A nanobody against a YybH family protein

The starting design is a 119-residue nanobody that rests all three CDRs and part of its framework on a YybH family protein from Ancylobacter. Every structure and binding effect here is a computed prediction, and nothing has been measured.

Target: MASVFRAGESCAINKHRRGSHMSLLSVTNDVETRWNAAASPWDAAALADIYNDDALFFGLLPEFFVGRRAIEAYFSHYVGLYSGVSLSLVDQEIREISPTIVAAQGFGEIRNTHCDGLVVSSRVRTSLVMTRSAKGWGISLHHFSHIPASFPKRALPAEA

Starting design: QVQLQESGGGLVQAGGSLRLSCAASGSIERIIFVGWYRQAPGKLRELVAAIIFFRSKGYADSVKGRFTISRDNAKNTVYLQMNSLKAEDTAVYYCNAYVWEDGRLQEYWGQGTQVTVSS

Predicted starting complex, target first:
């Protein structure tokens, strides 16, 4: 089974003079593809390698993680719980901050496949900043957060 | 240091309902996964329902539509509502939790509660 791999993208989109939008979408697609390849089966070192050395990370736990080593340690603690995890970035707004910096914000659909086959699906908010280096595009900021379950109503302040 | 205690098992006729509870006690920072497993005599343990980060839920096909996992925000307690019970649901039910403590993910198991469905 070790020789099996998922095929990459199978479809070439109509290619004419390059547009910025096509280039930006390919950055987020590349990162998403690499993340998914590293997460099924779960490979903490491969996941961490997608992140730049000084990356900033909030997962779905309360702690803040700084740097690739800390991010790898975070991912290492899930070993044995899931046989695989997939992330689909959906409804993303993508911005070119500079030719080497891309930001994306939107939602993620996460499927956690437990080692005995049960699947839990979640929808989360995501923010990413990706930066280009000689190595290619890497993640410099990645934030997952829960969508609030309820939104408490507040009385308007009397003197506000 | 964390203990899980199941309750709510018992004898019930087919078609009936039971509600299991899994209460967590001890020093608890954050429970991020709770699974209900069951084990019938001579069978392997089966994960039948899970809730992650106390929010997102999944079910085994054999119980989907009949079982509902939920939590009580105030009590560190997770429930399994079991409706339309069948003889094949007879098993010892175990609560399993992963708790985030001091930057580590720790696994805990309860002692189990018997569910017996008579025809």

Numbering is sequential along each chain, with no antibody scheme. In CDR1, R30 and I32 lie on the target's loop at P62 and L61, and F33 meets target L81 and H114. In CDR2, I52 and S56 touch the target's strand at V120 and S122, while F53 and R55 reach target H146. CDR3 brings W100, G103 and L105 against the target's helix at H77.

1. W100S gives a predicted interface far worse than that of the starting design. This CDR3 tryptophan packs against target L61, E63 and H77 and hydrogen-bonds to E63. Serine offers little of that surface, which may be why the mutant finds no reliable pose.

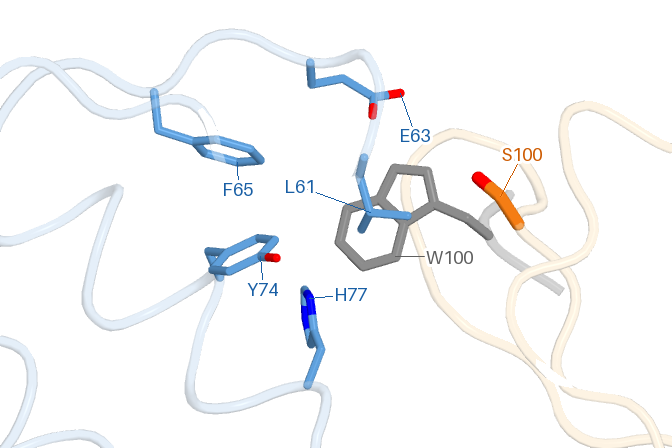
W100S overlaid on the earlier pose near target L61, E63 and H77, with the old side chain gray, the new one orange and target residues blue. These views use one predicted model apiece and draw its polar contacts as dashes; the text follows the consensus of the predictions, so the two can differ.

2. With L105N introduced, predicted affinity rises. The CDR3 leucine lies against target H77 and Y78, whereas asparagine hydrogen-bonds to the backbone of H77 and touches L81. An exposed stretch of backbone plausibly suits an amide, though other contacts shift too, with binder I32 moving from target L61 to H77 and L81. We carry L105N forward.

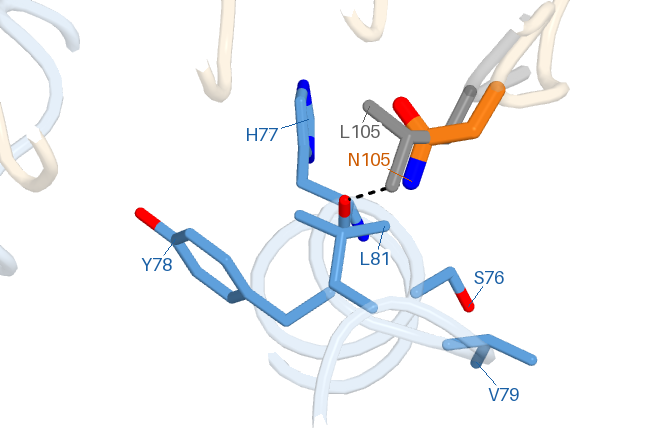
L105N near target H77, Y78 and L81, with the old binder overlaid on the new pose.

3. Now, when it comes to S56H, modelled binding gets far worse. The CDR2 serine hydrogen-bonds to target S122, and histidine merely leans on it. Binder F53 also loses target N112, and N105 loses L81. These losses together may account for the drop, so we keep serine here.

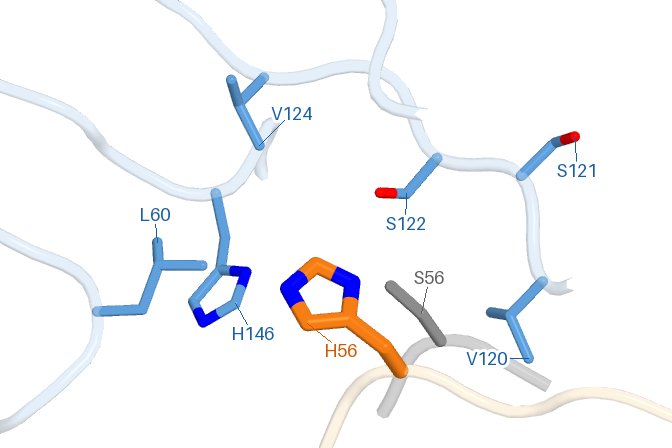
S56H beside target S121, S122 and H146.

4. I52V/G58H/Y59M, all in CDR2, greatly weakens predicted binding, and no dependable pose emerges. Valine shortens an isoleucine that fits against target Y82, N112 and V120. Histidine adds bulk where glycine skims target L118 to V120, and methionine replaces a tyrosine that grazes L118. We cannot separate the three effects.

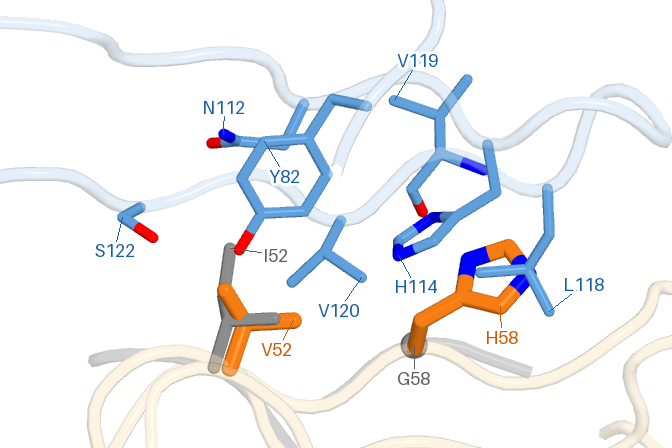
I52V and G58H overlaid on the earlier pose near target Y82, N112, L118 and V120.

5. Expected affinity after R55S is about unchanged. The CDR2 arginine hydrogen-bonds to target H146 and the backbone of I147, while serine only brushes H146. Those bonds apparently add little overall, perhaps because a long, flexible side chain is costly to hold still. The best design so far keeps its arginine.

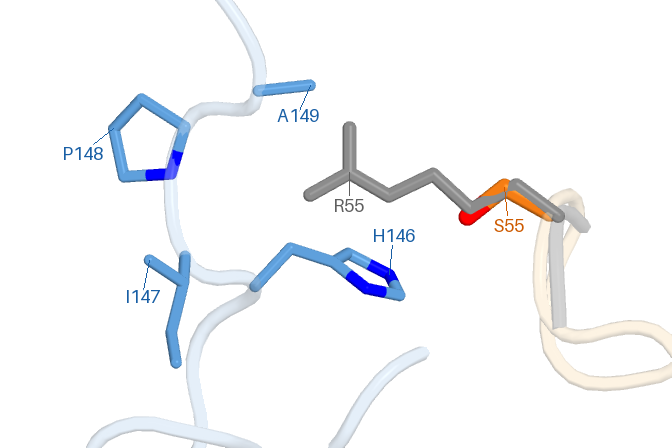
R55S beside target H146 and I147.

6. The modelled interface of F53Q/G58V/N105I is far poorer than that of the best design so far, with no convincing pose. Binder F53 nestles among target L60, Y78, I110, N112 and S122, a partly hydrophobic site that glutamine would probably fill poorly. Valine may crowd the target's strand, and isoleucine cannot make N105's side-chain hydrogen bond. Any of these could be responsible.

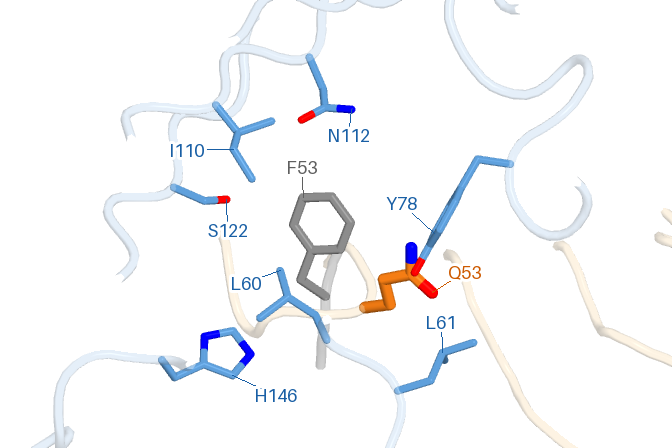
F53Q overlaid on the earlier pose among target L60, Y78, I110 and N112.

7. With Y59L, predicted affinity falls steeply, and the binder no longer settles reliably on the target. This CDR2 tyrosine only grazes target L118, so its contacts don't explain the loss. It may instead support the nanobody's own structure.

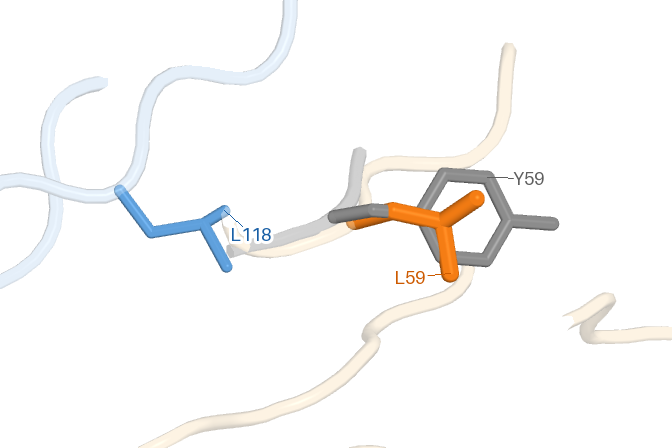
Y59L overlaid on the earlier pose near target L118.

8. As for K57T, computed binding gets better. The CDR2 lysine has only a glancing contact with target V120, and threonine adds an equally faint one with S121. Elsewhere, binder F33 regains target L81 as I32 loses it. The contacts offer no clear cause, although shedding a positive charge might help. K57T joins L105N in the best design so far.

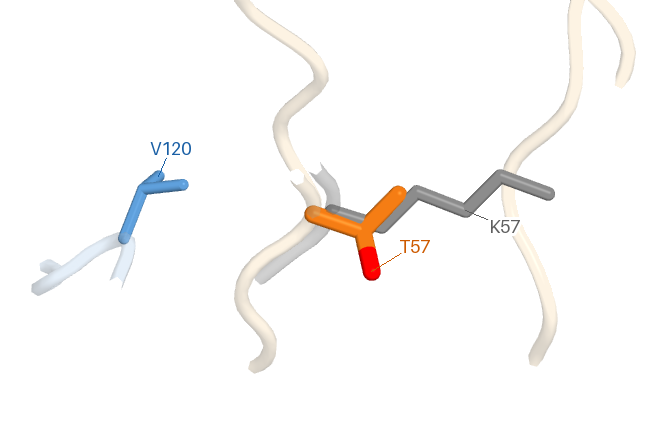
K57T near target V120.

9. W100S, made on this updated background, sharply weakens predicted binding. The tryptophan now lies against target S76 and H77 and hydrogen-bonds to H77. With serine there is again no trustworthy pose, suggesting that this design relies on the ring to hold the helix.

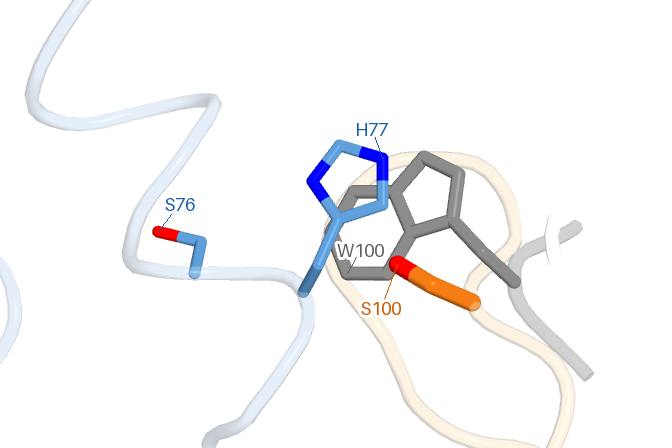
W100S overlaid on the earlier pose near target S76 and H77.

10. Expected affinity after A50P/T57Y/N105D is much reduced, and the placement becomes uncertain. Binder A50 and T57 only skim the target's strand around V120, where proline could distort the binder's backbone and tyrosine adds bulk. In CDR3, N105 now hydrogen-bonds to the backbone of target V79, and aspartate lacks its amide donor. No single mutation can be blamed.

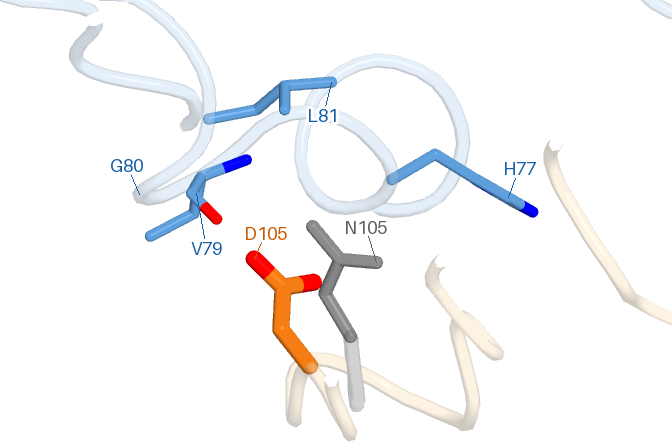
N105D overlaid on the earlier pose near target H77, V79 and L81.

11. For F33K/Y98L/N105R, the predicted interface is far worse than that of the best design so far, and no firm pose appears. Binder F33 packs against target L81 and H114, Y98 against L81, and N105 bonds to the V79 backbone. The mutant removes two rings and brings two positive charges around a hydrophobic leucine. That seems a poor match, though the effects are entangled.

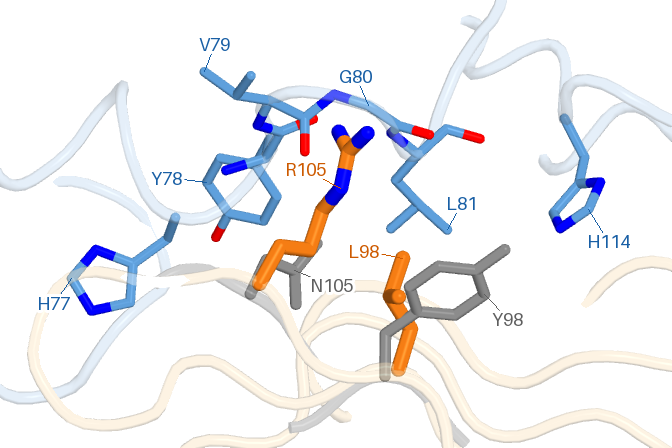
N105R and Y98L overlaid on the earlier pose near target V79, L81 and H114.

12. With F33E/S56H/W100S introduced, modelled affinity rises. In CDR1, glutamate keeps phenylalanine's contact with target H114 and adds hydrogen bonds to H114 and Y82, both natural partners for a carboxylate. Binder I32 takes over the packing against target L81. H56 rests on target S122 without serine's hydrogen bond, and S100 touches L61 and H77 but loses tryptophan's bond to H77.

Notice that S56H and W100S were each predicted to do great harm alone, on earlier backgrounds. The glutamate's bonds may compensate, but no mutant tests F33E by itself, so the credit belongs to the combination. We carry all three forward.

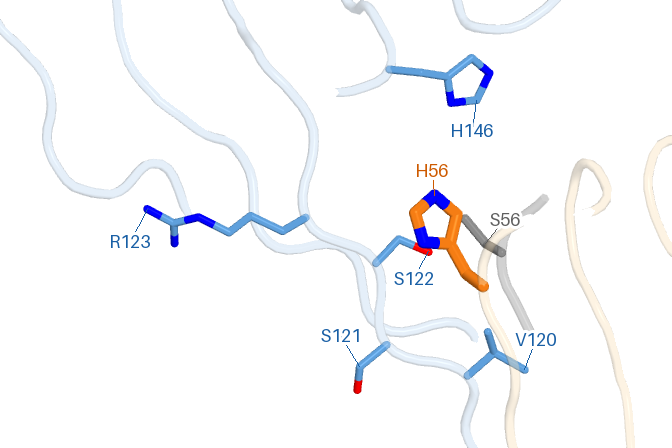
S56H beside target V120, S122 and H146.

13. Turning to R30S/E33I/Y98F, predicted binding gets far worse, with no credible pose. Serine gives up binder R30's salt bridge to target E63, and isoleucine cannot form E33's hydrogen bonds to target Y82 and H114. Phenylalanine preserves the ring that meets target L81. The lost polar contacts are the likelier cause, but nothing isolates them.

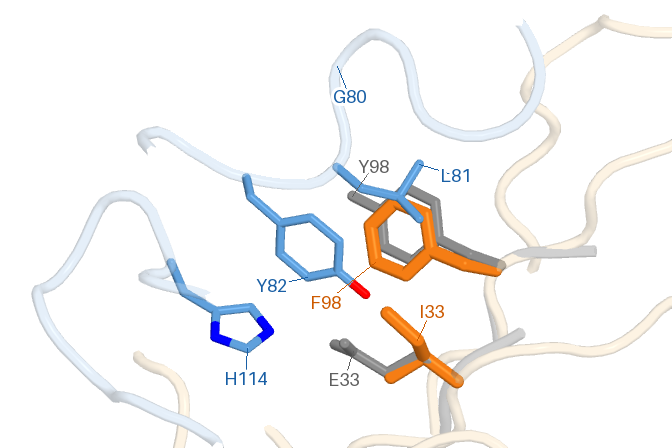
E33I and Y98F overlaid on the earlier pose near target L81, Y82 and H114.

14. G103I in CDR3 weakens computed binding. Glycine's backbone hydrogen-bonds to target H77, whereas isoleucine makes no lasting contact. Binder S100 gains a bond to H77, but I32 loses that residue and N105 loses target L81. The loop probably needs a shape that comes more easily to glycine.

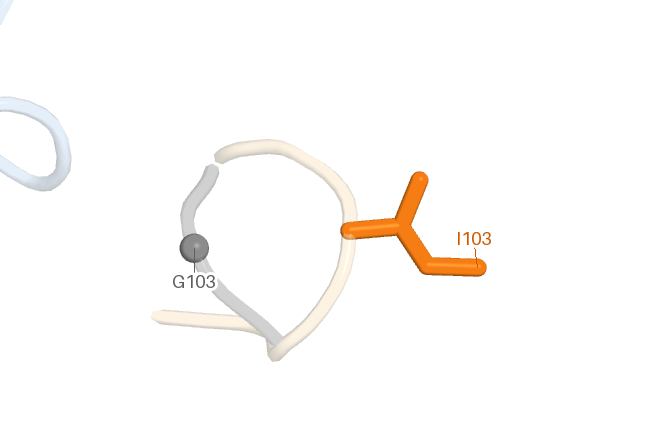
G103I with the old binder overlaid on the new pose, and no target residue close enough to be drawn.

15. Predicted affinity after T57Q is essentially unchanged. Glutamine, like threonine, just brushes target V120 and S121. This CDR2 position seems to accept either neutral polar residue, and threonine stays.

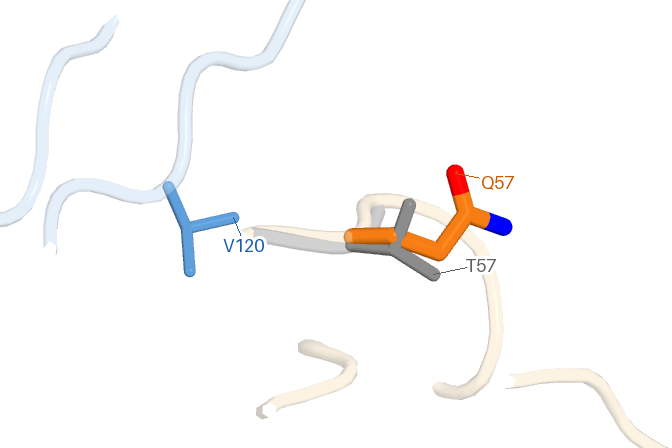
T57Q near target V120.

16. G58I yields a modelled interface far worse than that of the best design so far, without a reliable pose. This CDR2 glycine lies lightly along target L118, V119 and V120, probably leaving little room for a side chain. That would also fit the earlier mutants carrying histidine or valine here.

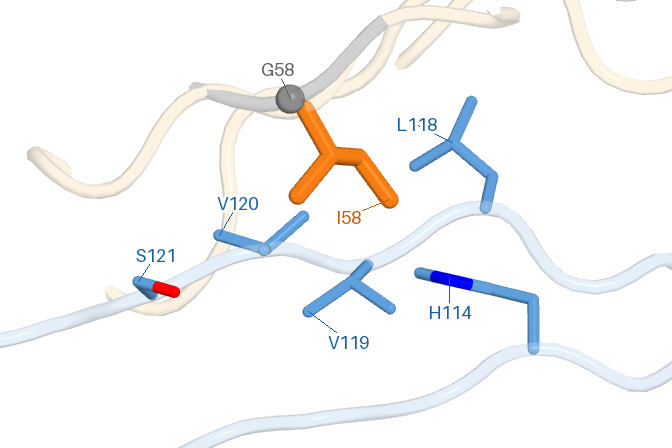
G58I overlaid on the earlier pose near target L118, V119 and V120.

17. With T57W, predicted affinity falls a long way, and the pose is no longer well defined. Threonine's faint contacts with target V120 and S121 are too small a loss to explain this. A bulky ring may disturb how CDR2 meets the strand, which would fit the T57Y combination too.

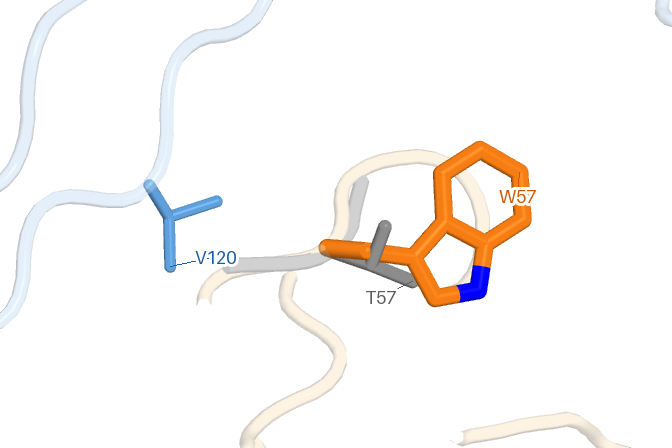
T57W overlaid on the earlier pose near target V120.

The best design overall is mutant 12, which carries F33E/S56H/K57T/W100S/L105N. It has a confidently modelled interface and is predicted to bind far better than the starting design.

Final design: QVQLQESGGGLVQAGGSLRLSCAASGSIERIIEVGWYRQAPGKLRELVAAIIFFRHTGYADSVKGRFTISRDNAKNTVYLQMNSLKAEDTAVYYCNAYVSEDGRNQEYWGQGTQVTVSS

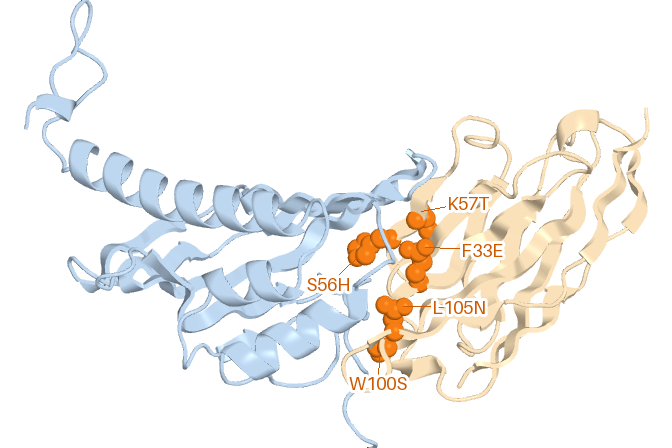
The whole final complex, with the target pale blue, the binder pale orange and the side chains that differ from the start as orange spheres.

So what does this target want? Around its H77 and V79, the predictions favor hydrogen bonds from a glycine backbone at binder position 103 and an amide at 105. They favor glutamate at 33, facing target Y82 and H114, at least alongside H56 and S100. The final model also uses binder R30 against target E63, and hydrophobic packing from I32, I52, F53 and Y98 around target L60, L61, Y78, L81 and V120, although none of those binder residues was mutated alone.

Along the target's strand, the predictions favor a neutral polar residue at binder position 57, glycine at 58 and tyrosine at 59, while arginine at 55 appears dispensable. They argue against a large ring at 57, added bulk at 58 or 103, and making S56H or W100S in isolation.